# Mutating a nanobody at a helix and strand of TusB

A helical tryptophan, with its broad indole ring, is the most distinctive residue of the site studied here on the sulfurtransferase complex subunit TusB from a Halieaceae bacterium. The binder is a nanobody of 124 residues. No binding was measured, and every structure and effect described comes from prediction.

Target sequence: MILHLLHNPALYRDCAALLTEHDTLLLLDDATDDTFIRSLTHLPCAVKVLDSADSRTKGQPLEPQRITVDEWVRLVIAHRHSMTWG

Starting nanobody: QVQLQESGGGLVQAGGSLRLSCAASGRTSSLFIMGWFRQAPGKEREFVAAVLTKYGNTYYADSVKGRFTISRDNAKNTVFLQMNSLKPEDTAVYYCAGAKRLSGGLDEDGMDYWGKGTQVTVSS

Predicted complex (target, then binder):
């Protein structure tokens, strides 16, 4: 059960290749971009995004759960293992 | 890299107050977390308090909540730990710590940089 912290969309392909249904993907920094998020489909696990602005989630195949900074900290504390991308 | 230097430690009576400072120098723009840990004789080093530099959010160990306050100066290169209502069990070497990223939590293993420590002694 791994928390994947994706900061850079350019690393998405490498990150996605390691995802399992028991993992969580958290989108941070440049990976919070709406154009990038709209390009995501068919992931095996929960996807969360640090809330930076109102998103355009309607009509998207994947709708990440928006989380706060405090929720981000709690996620990191709760996971025994994490991987940072970018 | 980043260098951290603590100051403000000393001897204080129980119930008293003390303010620690930590000055950061070097590539301080790389710091995402700044915080304080402490180590009592014969014990493991433990988390006390931290602040996220970009967001300002603060976090405290349960043992110090309500008594200790972490803060930063306007230049954002110095953090402070205001310690009120001090108890003998707060006696420890206090370390400033910093990290480039929030990974692995707010524990010792998540920190990249450490100061040399400053002694705080609380007498009964």
């Amino acid at each position: 059960m791994i928390l994947h912290l994706l900061h850079n969309p350019a690393l998405y392909r490498d990150c996605a290749a390691l995802l399992t249904e028991h993992d969580t993907l958290l989108l941070l920094d440049d990976a919070t971009d709406d154009t990038f998020i709209r390009s995501l489909t068919h992931l095996p696990c929960a996807v969360k995004v640090l809330d930076s602005a109102d998103s355009r989630t309607k009509g998207q195949p994947l709708e990440p759960q928006r989380i706060t900074v405090d929720e981000w900290v709690r996620l990191v504390i709760a996971h025994r293992h994490s991987m940072t991308w970018g | 890299q980043v260098q951290l230097q603590e100051s403000g430690g000393g001897l204080v009576q129980a119930g008293g107050s003390l303010r620690l400072s930590c000055a950061a120098s070097g590539r301080t723009s790389s710091l995402f977390i700044m915080g304080w840990f402490r180590q009592a004789p014969g014990k493991e080093r433990e988390f006390v308090a931290a602040v996220l530099t970009k967001y300002g959010n603060t976090y405290y160990a349960d043992s110090v909540k309500g008594r200790f306050t972490i803060s930063r100066d306007n230049a954002k290169n110095t953090v402070f730990l205001q310690m009120n209502s001090l108890k003998p069990e707060d006696t420890a070497v206090y370390y400033c710590a910093g990290a480039k990223r929030l990974s692995g939590g707010l524990d010792e293993d998540g920190m990249d940089y450490w100061g040399k420590g400053t002694q705080v002694t609380v007498s009964s």

Numbering is sequential along each chain and follows no antibody scheme. Initially the tryptophan, target W72, lies against binder F32 in CDR1, Y55 in CDR2 and L102 in CDR3. On the same helix, target D70 forms hydrogen bonds with binder N57 and Y59, while binder R101 reaches the strand at target T84. Each trial mutates the running best, beginning with this design.

## 1. L52F/S103T

Due to L52F/S103T, the predicted interaction is severely undermined. Binder L52 in CDR2 originally grazes target V69 and V73, and S103 in CDR3 grazes target V76 and S82. The variant has no reliable pose, so its contacts are unknown. A phenyl ring may crowd the helix, but the two mutations cannot be separated here, and neither is kept.

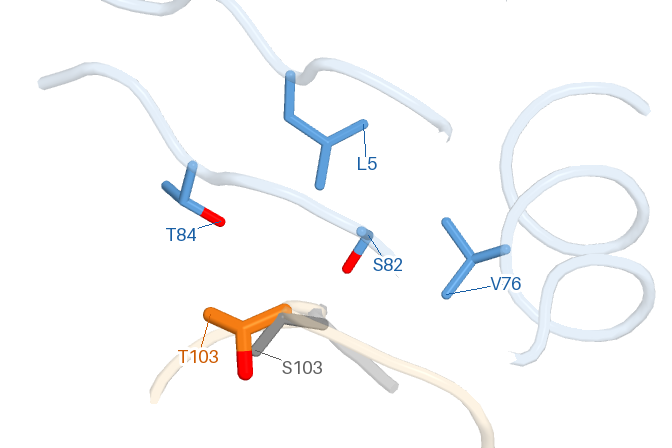
S103T near target V76, S82 and T84, with the old side chain gray, the new one orange and target residues blue. Only one of the repeated predictions is pictured each time, with dashes for its possible hydrogen bonds; only those that persist from model to model count as bonds in the text.

## 2. L52I/R101T/S103F/G104Y

The binder carrying L52I/R101T/S103F/G104Y is predicted to bind far less well than the running best, and cannot be placed with confidence. Threonine is probably too short to replace R101, which lies against target T84 and hydrogen-bonds to the backbone of G86. Two aromatic rings also replace small residues beside target V76. Any of the four mutations could be responsible, and all are discarded.

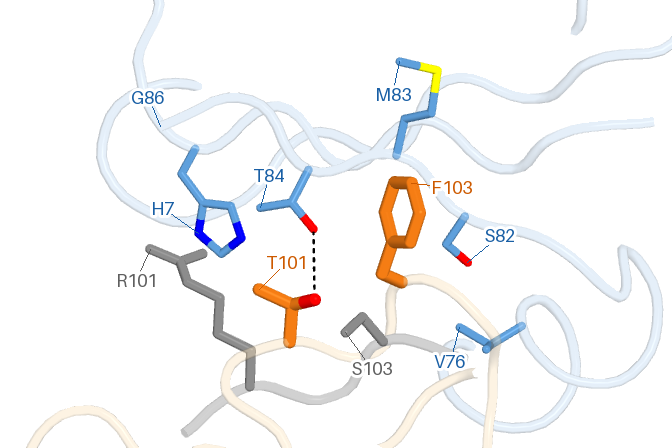
S103F and R101T near target V76, S82, T84 and G86.

## 3. D107R

For the D107R variant, predicted affinity rises. The CDR3 aspartate makes no lasting contact, whereas arginine brushes target V76 and H79. Elsewhere, the backbone of binder S103 gains a hydrogen bond to target S82. Since the arginine itself touches so little, it may act by settling the loop against the strand. This variant becomes the running best.

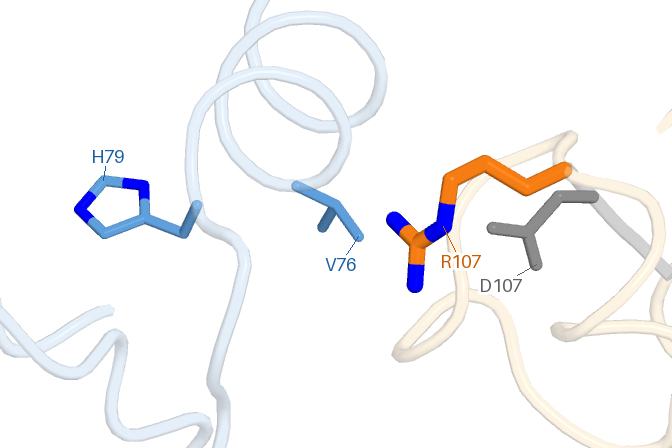
D107R beside target V76 and H79.

## 4. G104M/L106I

The G104M/L106I complex is predicted to be much weaker than that of the running best, and its arrangement is uncertain. Beforehand, binder G104 skims target V76 and L106 rests against V73. Methionine may restrict a loop that glycine leaves flexible, or the branching of isoleucine may fit the helix poorly. Neither mutation is retained.

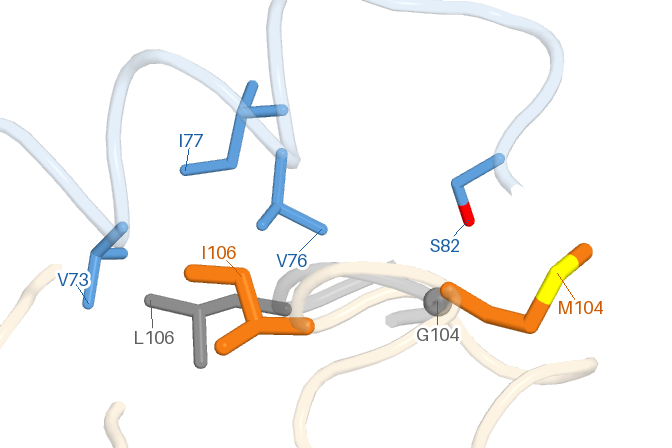
L106I and G104M near target V73, V76 and I77.

## 5. S103T/L106F

Due to S103T/L106F, the modelled interaction is reinforced. Where serine offers a backbone hydrogen bond to target S82, threonine nestles against S82 and hydrogen-bonds to T84, plausibly because it has both a methyl and a hydroxyl. Phenylalanine keeps the leucine's contact with target V73 and extends it to I77. Both mutations are carried forward, although their shares of the gain are unresolved. Since T103 is tolerated here, L52F becomes the likelier cause of the loss in trial 1.

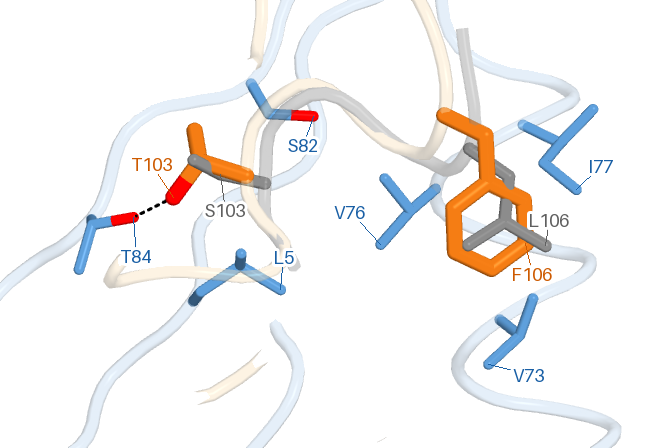
S103T and L106F with target V73, I77, S82 and T84.

## 6. R107D

Carrying the reversion R107D, the binder falls short of the running best in predicted binding. Arginine only grazes target H79 and R80, and aspartate has no steady partner. The larger change is at binder T103, which exchanges its packing with target S82 and its hydrogen bond to T84 for a backbone bond to S82. As in trial 3, position 107 appears to act through the rest of the loop. R107 stays.

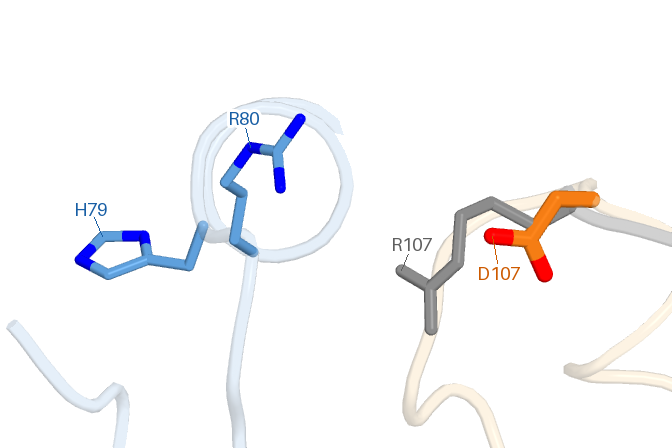
R107D beside target H79 and R80.

## 7. F32L/R101Y/L102M/G104R

For the F32L/R101Y/L102M/G104R variant, computed affinity increases. Tyrosine gives up the arginine's hydrogen bond to target G86 but lies against H7, T84 and G86, a surface that may suit a flat ring. Binder L32 still meets target W72, M102 covers W72, V73 and V76 as leucine does, and R104 merely skims V76. Binder F106 loses its contact with I77. Position 101 shows the clearest change, but no mutation is isolated, and all four enter the running best.

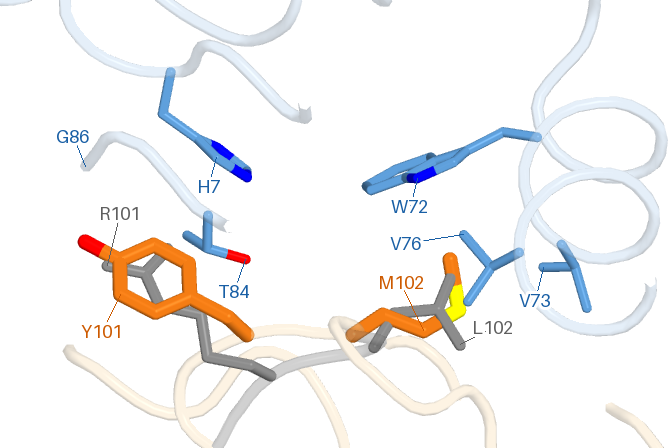
R101Y and L102M with target H7, W72, V73, V76, T84 and G86.

## 8. T103H

The T103H variant is predicted to bind less tightly than the running best. Histidine retains a hydrogen bond to target T84, but a backbone bond to S82 replaces the threonine's close packing there. Hydrogen bonding alone thus seems insufficient, and the imidazole may fit the strand less neatly. Threonine is retained.

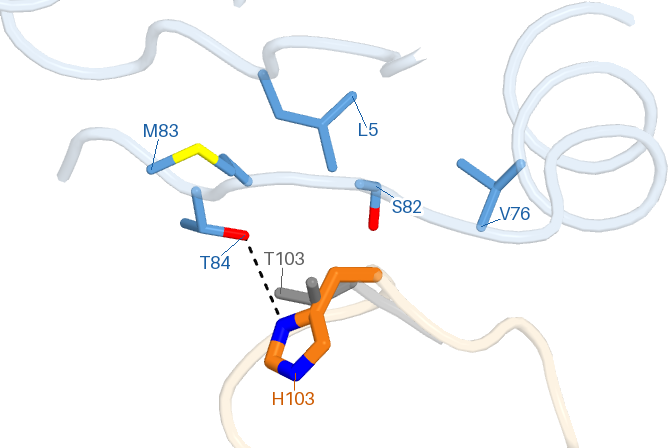
T103H beside target S82, M83 and T84.

## 9. N57Q/F106L

With N57Q/F106L, the predicted interaction weakens. Glutamine stays against target V69 but loses the asparagine's hydrogen bond to D70, perhaps because its extra methylene misplaces the amide. Leucine at binder position 106 no longer holds contact with target V73, although it does in the starting design. Either loss could explain the result, and the pair is dropped.

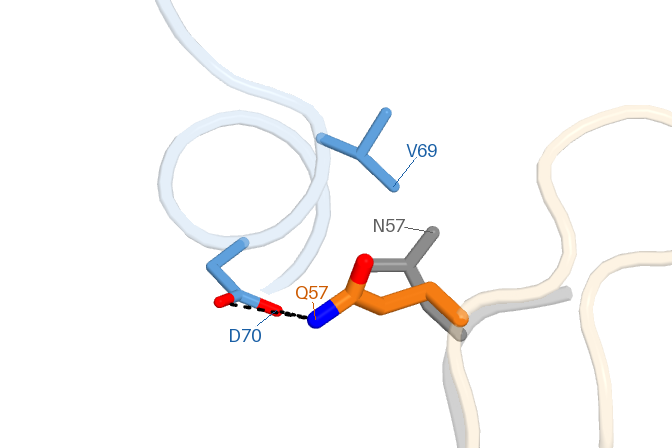
N57Q beside target V69 and D70.

## 10. L52V/Y59L

The binder carrying L52V/Y59L is expected to bind far more weakly than the running best, and no dependable pose emerges. Binder Y59 in CDR2 hydrogen-bonds to target D70 while leaning on V73, and leucine has no hydroxyl to supply that bond. Valine also shortens the side chain at position 52, which lightly touches V69 and V73. The loss cannot be assigned to either, and both are set aside.

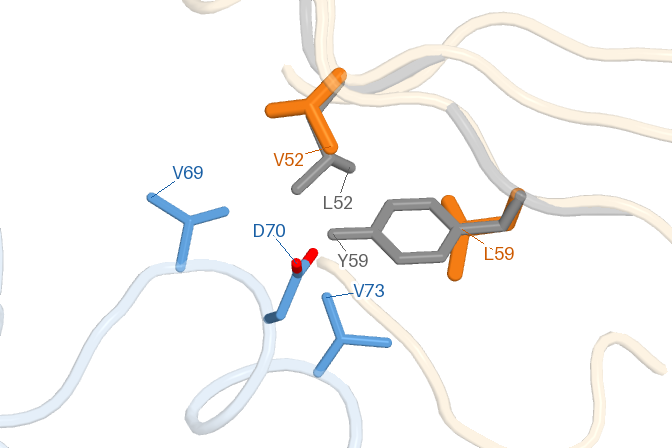
Y59L and L52V laid onto the earlier design's pose, near target V69, D70 and V73.

## 11. K54H/Y55V/G105V/R107W

For K54H/Y55V/G105V/R107W, predicted affinity falls steeply, leaving the binder's position unresolved. In the running best, binder K54 forms a salt bridge with target D29, and Y55 spans L50, V69 and W72. A mostly neutral histidine and a small valine would be unlikely to preserve these contacts. The CDR3 mutations add bulk near target V76 and R80 and may also contribute. None is adopted.

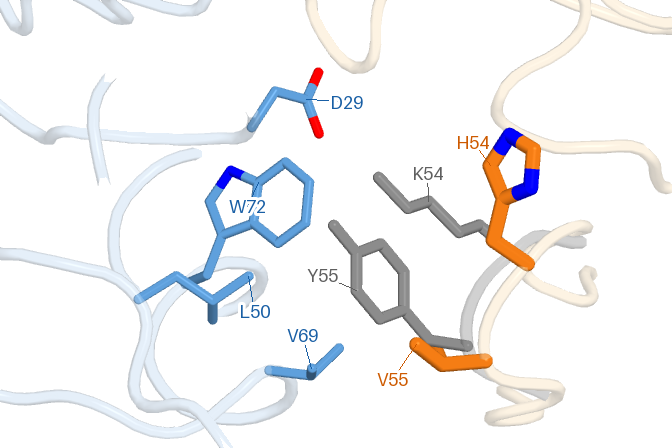
Y55V and K54H laid onto the earlier design's pose, near target D29, L50, V69 and W72.

## 12. T103E/G105R

The modelled T103E/G105R complex is far weaker than that of the running best. Glutamate rests against target T84 and hydrogen-bonds to it, but loses the packing with S82. Arginine, replacing a glycine that grazes target V76, lies along I77 and bonds to its backbone. These contacts do not explain so large a loss, though burying a charge or stiffening the loop might. The running best is unchanged.

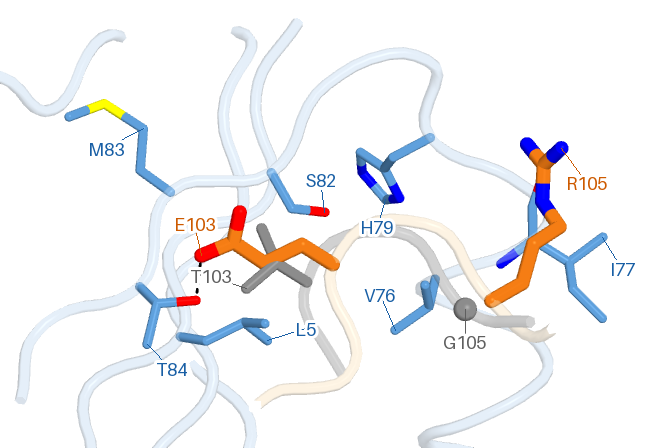
T103E and G105R with target I77, S82 and T84.

## 13. L52G/Y55R/N57Q/M102F

Due to L52G/Y55R/N57Q/M102F, the predicted interaction is greatly weakened, and no trustworthy pose remains. All four binder positions face the target helix. Glycine removes the side chain at 52, arginine brings charge to the nonpolar patch under Y55, and glutamine risks the bond to target D70. A rigid ring also replaces the pliable M102 against W72, V73 and V76. The cause is unresolved, and the set is discarded.

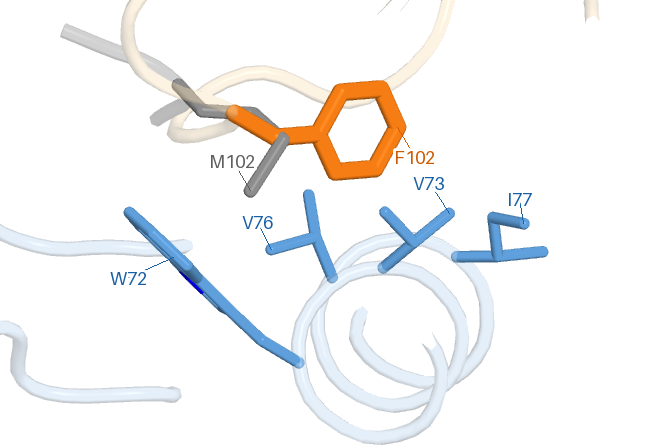
M102F with target W72, V73, V76 and I77.

## 14. L32S/M102L/T103S/R104G

The binder carrying L32S/M102L/T103S/R104G underperforms the running best in predicted binding. Serine at 32 loses contact with target W72. Serine at 103 hydrogen-bonds to T84 and, through its backbone, to S82, but lacks the threonine's packing. Binder L102 and G104 touch the same residues as their predecessors, and F106 regains target I77. The lost packing at 32 and 103 is a plausible explanation, and the variant is not kept.

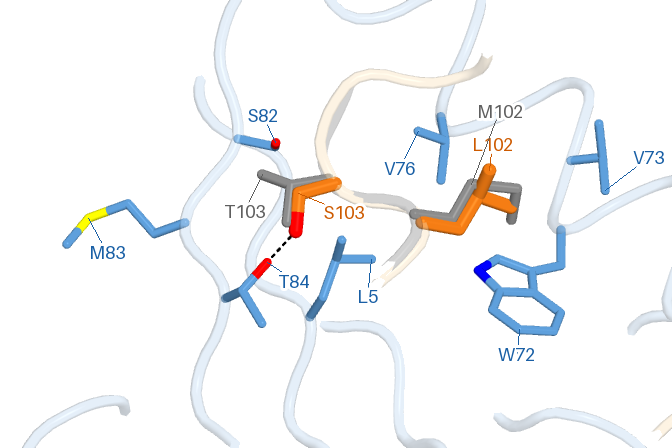
M102L and T103S with target W72, V73, V76, S82 and T84.

## 15. Y55W/Y59L/Y101L/F106Y

For Y55W/Y59L/Y101L/F106Y, computed affinity drops sharply, and the variant cannot be reliably positioned. The leucines remove the hydroxyl that reaches target D70 and the ring that covers H7, T84 and G86. Tryptophan enlarges the side chain against target W72, and tyrosine adds polarity near V73. Y59L recurs from trial 10, which casts suspicion on it without isolating it. None is carried forward.

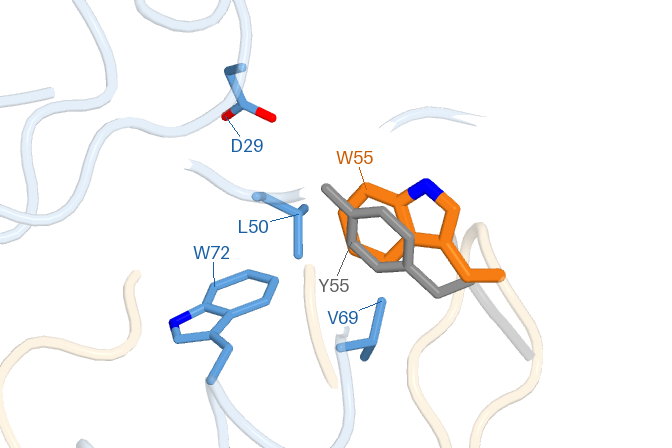
Y55W laid onto the earlier design's pose, near target L50, V69 and W72.

## 16. T103V

The T103V variant is predicted to bind much less tightly than the running best. Valine closely resembles threonine in shape but has a methyl in place of the hydroxyl. It loses both the hydrogen bond to target T84 and the packing with S82, leaving a backbone bond to S82. The hydroxyl therefore seems to help seat this residue on the strand, and threonine stays.

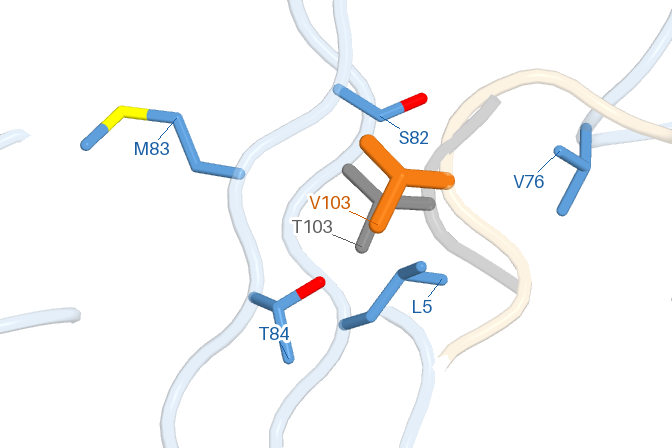
T103V beside target S82, M83 and T84.

## The resulting design and what the target favors

The overall best is the design from trial 7, which carries F32L/R101Y/L102M/S103T/G104R/L106F/D107R. Its interface is modelled with confidence, and it is predicted to bind far better than the starting nanobody.

Final nanobody: QVQLQESGGGLVQAGGSLRLSCAASGRTSSLLIMGWFRQAPGKEREFVAAVLTKYGNTYYADSVKGRFTISRDNAKNTVFLQMNSLKPEDTAVYYCAGAKYMTRGFREDGMDYWGKGTQVTVSS

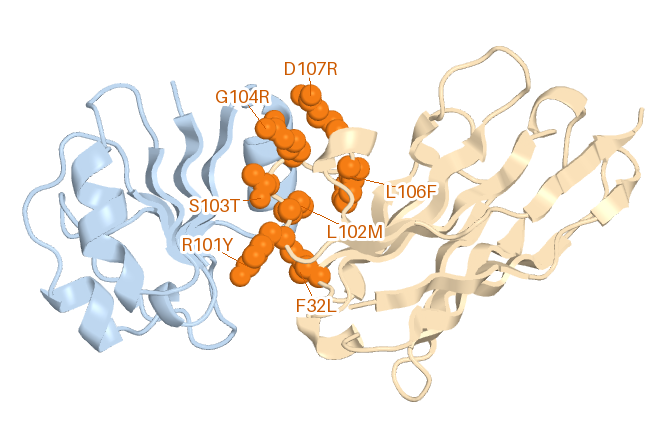
The whole final complex, with the target pale blue, the binder pale orange and side chains that differ from the start as orange spheres.

The predictions favor nonpolar cover for target V69, W72, V73 and V76, supplied by binder L32, Y55, M102 and F106. Around this patch they favor precisely placed polar groups, with binder K54 paired to target D29, and N57 and Y59 to D70. Most of these assignments rest on contacts and combined mutations.

At the strand, the predictions favor threonine at binder position 103, which both fits against target S82 and hydrogen-bonds to T84. Histidine and valine each do worse as single mutations. Arginine is preferred to aspartate at 107 despite little direct contact, and tyrosine at 101 accompanies an improvement while covering target H7, T84 and G86.

The changes to avoid are removing the hydroxyl or adding bulk at binder position 103, and restoring aspartate at 107. More tentatively, the predictions argue against replacing L52, Y55, Y59 or G105, since every variant that does so fares far worse, although always alongside other mutations.